A Helical Minibinder Against a MarR-Type Protein

The surface this binder covers is mostly helical. It runs from a loop near the target's N-terminus, along a helix bearing both nonpolar and polar side chains, to a group of arginines on another helix. The target is an HTH marR-type domain-containing protein from Actinomycetes, and the sequence shown may be a single domain of it.

Target sequence: MNRDEPSDEMLAWLYTQQGVDAVRVAMSGRVEASAGCSLLEHEALYRIDMGGRLPMSELSELLAVSPSGVTRLVERLVRRGWVERSQPPDNRRVVYAALTDEGRHVLHDTTAPTYRAAVAEEFAGPLNDRDVADLKRIGRKLLEAHGKWDAQRFAT

Starting binder, 93 residues: SRDENEERLRQARKIYEVLLAAARERGWKEIEALLVSQFRSFLKRFAALIAVIDSSDDDDDDDADAVEVAEDQLDELFDRYFRFLFQILALFH

The predicted pose of the binder on its target:
């Protein structure tokens, strides 16, 4: 049986994933308490707003939520009056999600400011400026290595 | 279902206990501490979500959405916690 400590790369992988998960849990609690919606609901509103409108399948991929999970999520957002669904007549196989005027209002005036505060407090709060700069650089490296860096989306 | 959640809890606890014993045998104090803190956090969140799900009897209108969200969050909690346990397991190989 090998009694040596786990390797630095294995620990870095473990700690990074667990650290991010812990931050997301804390942010979720803060967003729920302050904005009256789940973190996932905020992330859905944000992603839909960025795209203008999105196919349900694309939203499922972006949020890493199953097709049935994204259907339930969008149904809740529709019931709240924040999202509307549509099927273009020339492509009825695709269901799109788009924000209503009320949904855009809620996102920009309530959930996004709460999300930004949650990032500042729960993610950045325990970090110094050097830590933040390093994470930004490292995050970009990993995105580039896996073909996920989009210069138009991320550069500004 | 309630029975599925209790079974998943039992499975997670069993794996946690095996991994905790293994980490203690190796003298991996930092991994031991991480196992304990993550299990406590998992149990706290599990209890909070179950409390939301079980409270639906008192209020009708807003409870259905809150229960639906809590059930989805409970599935996510188990997924994340099992991933954590399997990451720890990988350290022993």
């Amino acid at each position: 049986m090998n009694r040596d400590e786990p390797s630095d790369e294995m620990l870095a992988w473990l700690y990074t994933q667990q650290g991010v998960d812990a931050v997301r849990v804390a942010m979720s609690g803060r967003v729920e308490a302050s904005a009256g919606c789940s973190l996932l609901e905020h992330e859905a509103l944000y992603r839909i707003d960025m795209g203008g409108r999105l196919p349900m399948s694309e939203l499922s991929e972006l949020l890493a939520v199953s097709p049935s999970g994204v259907t339930r999520l969008v149904e809740r957002l529709v019931r709240r009056g924040w999202v509307e669904r549509s099927q273009p007549p020339d492509n009825r196989r695709v269901v799109y999600a788009a924000l209503t005027d009320e949904g855009r209002h809620v996102l920009h005036d309530t959930t996004a400011p709460t999300y930004r505060a949650a990032v500042a407090e729960e993610f950045a709060g325990p970090l110094n400026d050097r830590d933040v700069a390093d994470l930004k650089r490292i995050g970009r490296k990993l995105l580039e290595a896996h073909g996920k860096w989009d210069a138009q989306r991320f550069a500004t | 279902s309630r029975d599925e959640n209790e079974e998943r809890l039992r499975q997670a606890r069993k794996i946690y206990e095996v991994l905790l014993a293994a980490a203690r045998e190796r003298g991996w104090k930092e991994i031991e501490a991480l196992l304990v803190s993550q299990f406590r956090s998992f149990l706290k969140r599990f209890a909070a979500l179950i409390a939301v799900i079980d409270s639906s009897d008192d209020d009708d209108d807003d409870d259905a959405d809150a229960v639906e969200v809590a059930e989805d969050q409970l599935d996510e909690l188990f997924d994340r916690y099992f991933r954590f346990l399997f990451q720890i397991l990988a350290l022993f190989h």

Every structure and effect described here comes from computer prediction, and none has been measured. At the outset, the binder's third helix supplies most of the contacts, with help from a loop and the second helix. Each candidate is compared with the parent, the best design up to that point, and all mutations are in the binder.

1. D72Y is predicted to make the binder hold the target far more loosely. In the parent, D72 on the third helix forms salt bridges with target R72 and R76. With tyrosine there, the model cannot place the binder reliably, so no new contacts can be described. Replacing a small anion with a bulky neutral ring probably removes an important electrostatic anchor. The parent is kept.

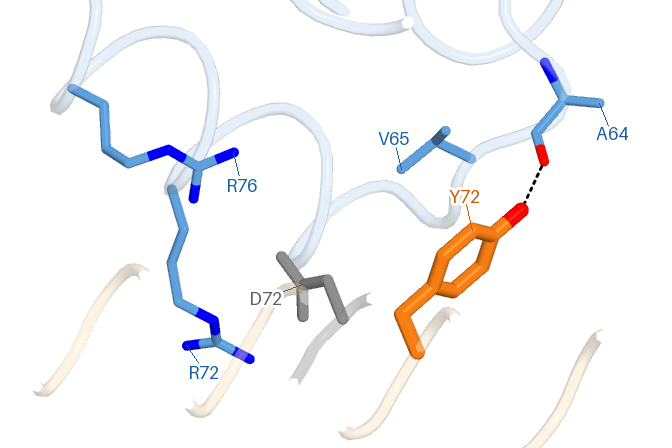
D72Y beside target A64, V65, R72 and R76, with the old side chain in gray, the new one in orange and target residues in blue. Each close-up shows one of several predicted models, with close polar atoms joined by dashes; the text goes by what most predictions agree on, which may be fewer bonds.

2. If L91A is made, the binder is expected to bind worse. L91, near the end of the third helix, rests against target P6 and M10, whereas alanine only grazes them. Elsewhere, binder L34 loses target L14 and binder Q87 loses its hydrogen bond to target Q18, although other contacts form, including binder I31 with target P6. A methyl group seems too short to cover this nonpolar patch, and leucine stays.

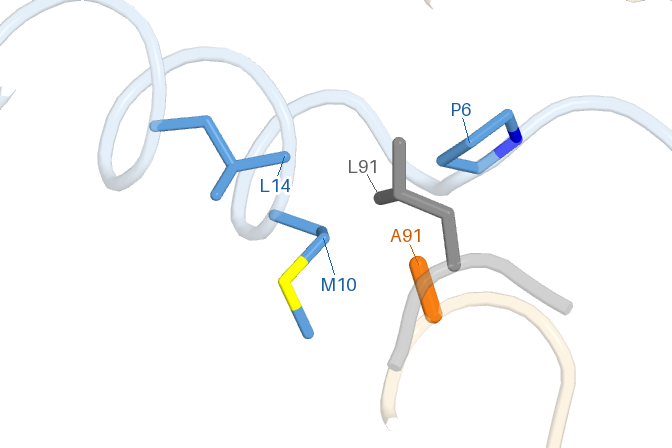
L91A with target P6, M10 and L14.

3. The predicted outcome for E30K, relative to the parent, is a loss. Position 30 lies on the second helix, where glutamate and lysine alike make only glancing contact with target Y15. The contacts therefore do not explain the decline, and the charge reversal is discarded.

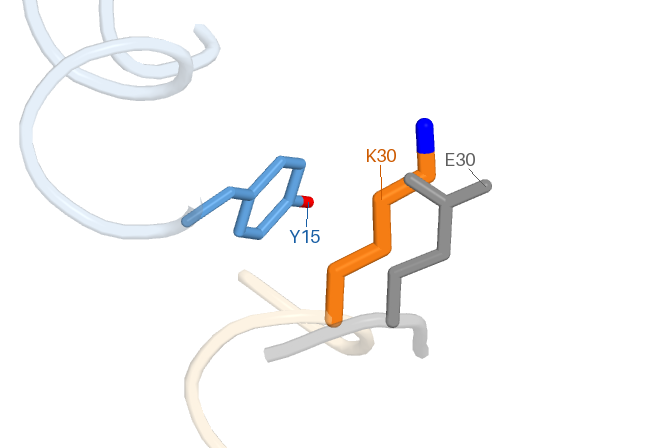
E30K with target Y15.

4. In the presence of D61Q, modelled binding appears enhanced. D61, on the third helix, has no lasting contact with the target, but the longer, neutral glutamine lies against target R79. At the far end of the interface, binder I31 meets target P6, binder Q38 meets target Q18, and binder L34 shifts from target L14 to Y15, while binder Q87 loses its hydrogen bond to target Q18. Reach may matter more than charge at position 61, though these distant adjustments could also contribute. This candidate becomes the parent.

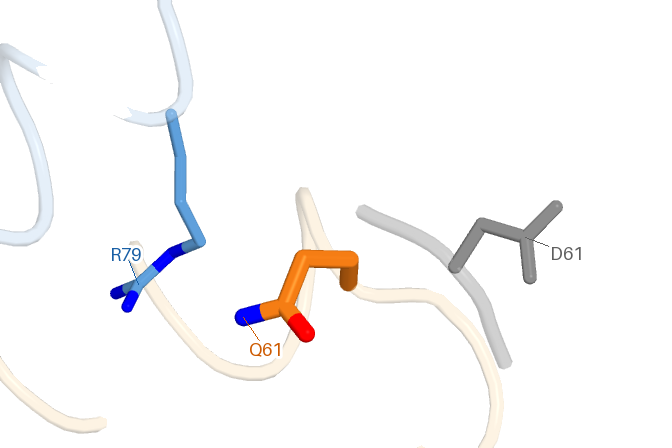
D61Q with target R79.

5. With F84Q, predicted binding suffers. The ring of F84, on the third helix, lies against target Q18. Glutamine keeps that contact and adds a hydrogen bond involving the backbone, and binder R80 and R83 engage target D21, with R80 also reaching target V25. However, the second helix gives up the contacts of I31, L34 and Q38 with target P6, Y15 and Q18. The broad nonpolar ring may seat the binder in a way that added polar bonds cannot replace. Phenylalanine is retained.

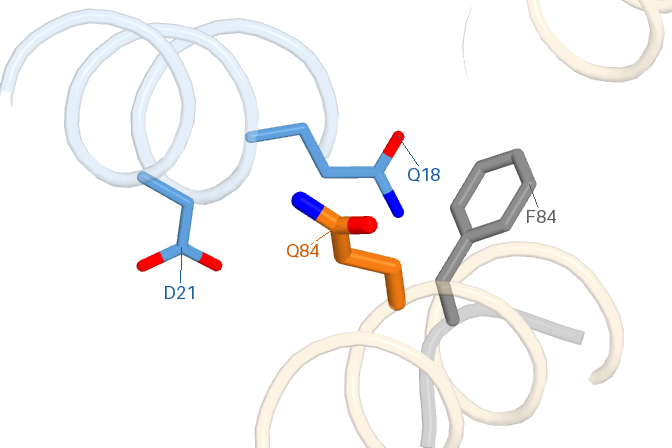
F84Q with target Q18 and D21.

6. The model estimates that Q38L leaves binding about the same. Either side chain at this second-helix position leans on target Q18, which suggests that the contact does not depend on the binder's amide. Binder L34 and F84 pick up target L14, and binder W28 hydrogen-bonds to the backbone of target D4, but these additions bring no clear benefit. The parent is unchanged.

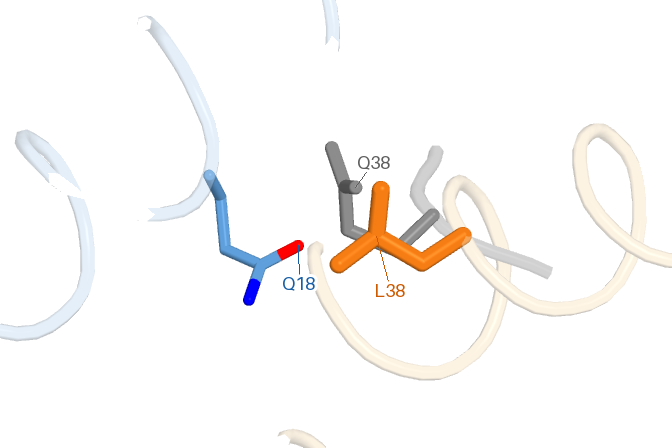
Q38L with target Q18.

7. E30A is predicted to tighten the binder's grip on the target. In the current parent, E30 hydrogen-bonds to target Y15; alanine gives up that bond and nestles against target L11. Taken with the E30K result, this suggests that the site suits a small nonpolar group better than a long side chain of either charge. Charged groups are costly to strip of water, and a hydrogen bond may not repay that cost. E30A joins D61Q in the parent.

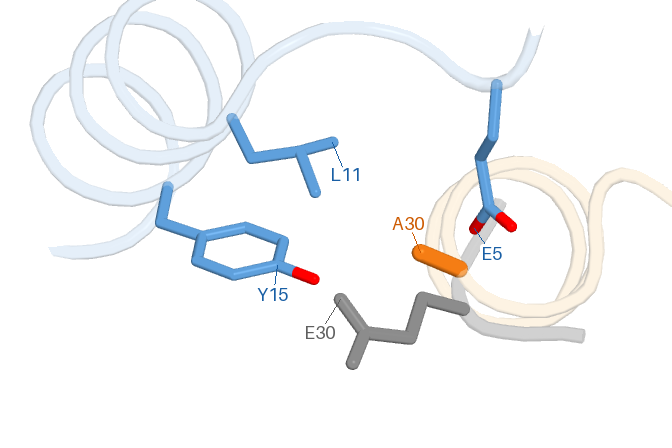
E30A with target E5, L11 and Y15.

8. If D72E is made, the binder is expected to bind about equally well. D72 now pairs with target R72, while the longer glutamate bridges to both R72 and R76, and binder E68 gains a salt bridge with target R72. Since either acid serves and tyrosine does not, negative charge seems to matter more here than exact length. Aspartate stays.

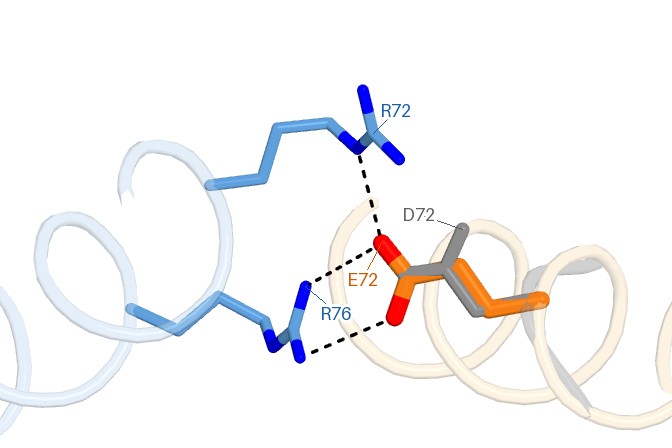
D72E with target R72 and R76.

9. Against the parent, the computed outcome for R80F+F86G is a gain. Both positions are on the third helix. R80 holds its positive charge close to target R24; phenylalanine removes that repulsion and lies across target Q18 and D21. Position 86 has no persistent target contact as either phenylalanine or glycine. The contacts make R80F the more plausible cause, but neither mutation is tested alone, so the gain belongs to the pair. Both are carried forward.

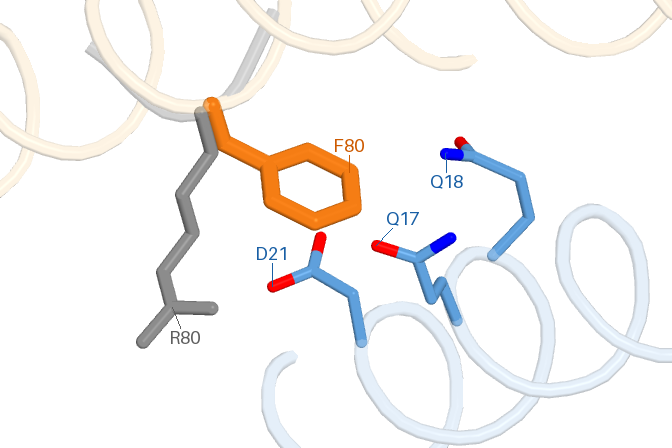
R80F with target Q17, Q18 and D21.

10. In the presence of V67A, predicted binding appears essentially unaffected. Although position 67 sits on the third helix, next to the interface residue E68, neither valine nor alanine makes a sustained contact with the target. Trimming it presumably costs the interface little, and the parent stands.

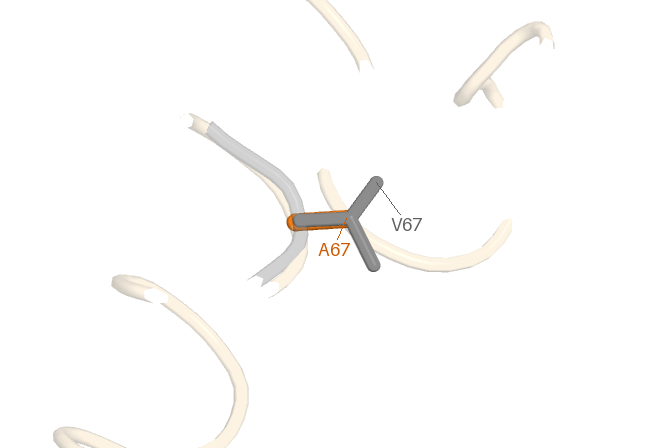
V67A, with no target residue near enough to be drawn.

11. With Q73K, modelled binding weakens. Q73, on the third helix, hydrogen-bonds to target E32, and lysine turns this into a salt bridge. The contacts alone do not account for the decline. One possibility is that lysine pays more to shed water than the ion pair returns, or that its charge is unwelcome on an arginine-rich surface. Glutamine is kept.

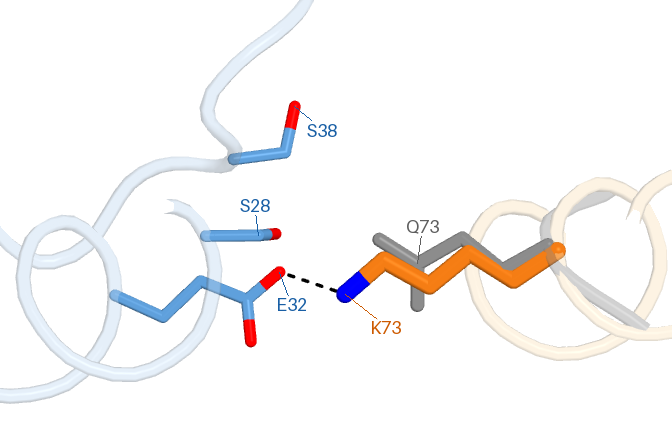
Q73K with target S28, E32 and S38.

12. The model estimates that Q73K+F84Q greatly diminishes binding. K73 again replaces the hydrogen bond to target E32 with a salt bridge, and now also hydrogen-bonds to target S28. Q84 lies against target Q17, where F84 covers Q18. Elsewhere on the third helix, Q61 loses target R79 and Q87 loses target L14. Each mutation is unfavorable alone, F84Q in an earlier parent, so their penalties plausibly accumulate. Neither is adopted.

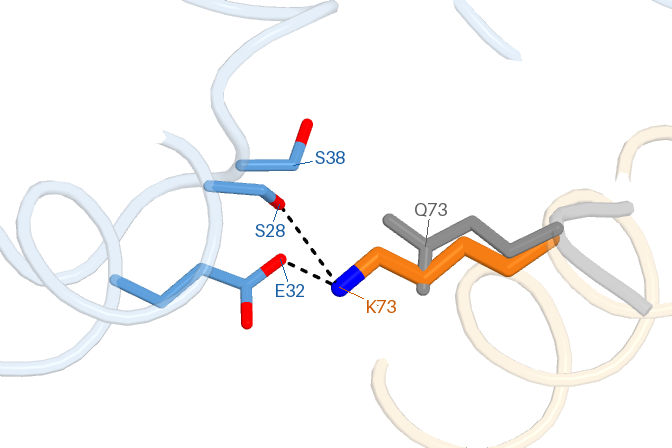
Q73K, from Q73K+F84Q, with target S28, E32 and S38.

13. With E25A+K29T, the binder is predicted to hold the target much as the parent does. Position 25, on the first helix, has no stable target contact before or after. K29, on the second helix, makes a backbone hydrogen bond with target E5, whereas threonine keeps no regular contact. That bond seems dispensable, at least in this combination. The parent remains.

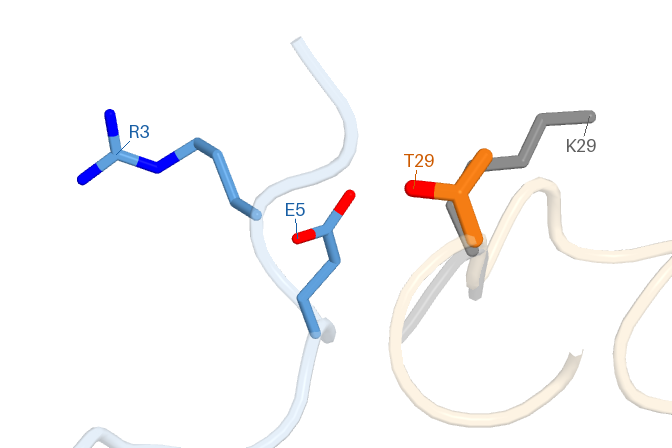
K29T with target R3 and E5.

14. If S1G+R26A is made, binding is expected to be about as good as before. Position 1, at the binder's N-terminus, makes no lasting contact as serine or glycine. R26, on the first helix, makes none either, and alanine merely brushes target N2. Both sites appear peripheral, and the pair is not kept.

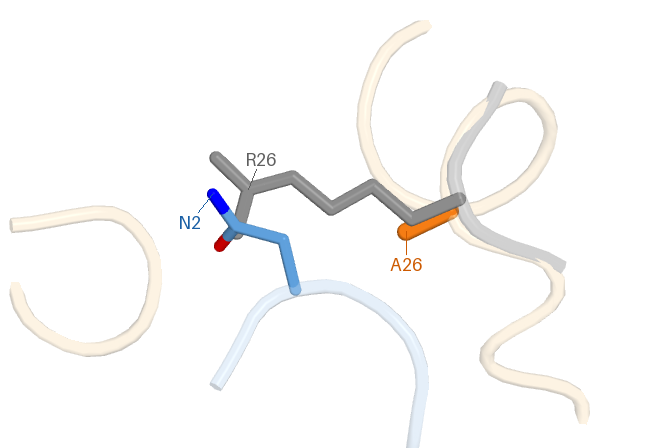
R26A, from S1G+R26A, with target N2.

15. For R26A alone, the predicted outcome is a wash. Where arginine has no consistent contact, A26 forms a backbone hydrogen bond with target N2. Chain ends are often mobile, which may be why a bond so near the target's N-terminus adds little. The parent is retained.

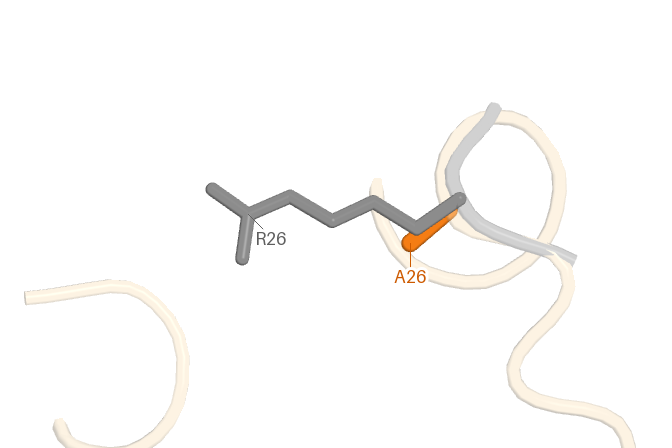
R26A, with no target residue close enough to be shown.

The best design overall is candidate 9, which carries E30A+D61Q+R80F+F86G. It is predicted to bind far better than the starting binder, and its interface is modelled with confidence.

Final binder: SRDENEERLRQARKIYEVLLAAARERGWKAIEALLVSQFRSFLKRFAALIAVIDSSDDDDQDDADAVEVAEDQLDELFDFYFRFLGQILALFH

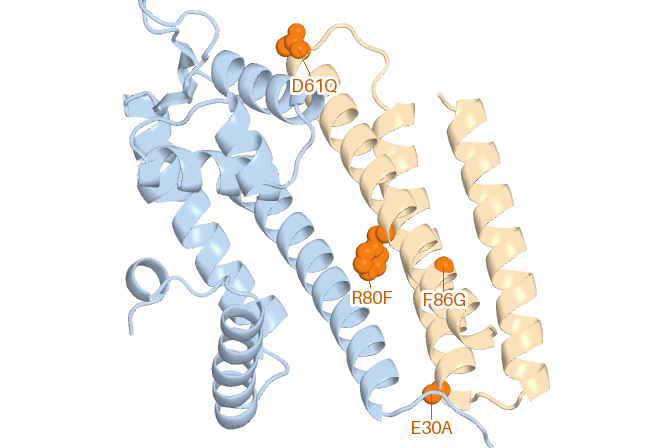
The whole final complex, with the target in pale blue, the binder in pale orange and side chains that differ from the start as orange spheres.

At the target's arginines, the predictions favor acidic partners. Binder position 72 needs aspartate or glutamate facing target R72, while binder E68 and D65, neither varied here, pair with target R76 and R79. At the edge of this group, glutamine is preferred to aspartate at binder position 61, and nearby a neutral Q73 is preferred to lysine opposite target E32.

Along the target's first helix, the predictions favor nonpolar side chains sized to their sites: leucine at binder position 91 against target M10, alanine at 30 against target L11, and phenylalanine at 84 against target Q18. Phenylalanine at 80, over target Q18 and D21, is supported only in combination with F86G. Binder L34, Q87 and I88 cover target L14, and binder W28 and I31 meet the target's N-terminal loop, though none of these is tested by mutation. Binder position 38 accepts glutamine or leucine, and the changes tried at 1, 25, 26, 29 and 67 make little predicted difference.

The changes to avoid are tyrosine in place of the acid at 72, shortening L91 to alanine, glutamine at 84, lysine at 73, a long charged side chain at 30 and, more tentatively, a positive charge close to target R24. On this surface, an extra hydrogen bond or salt bridge does not by itself mean tighter predicted binding.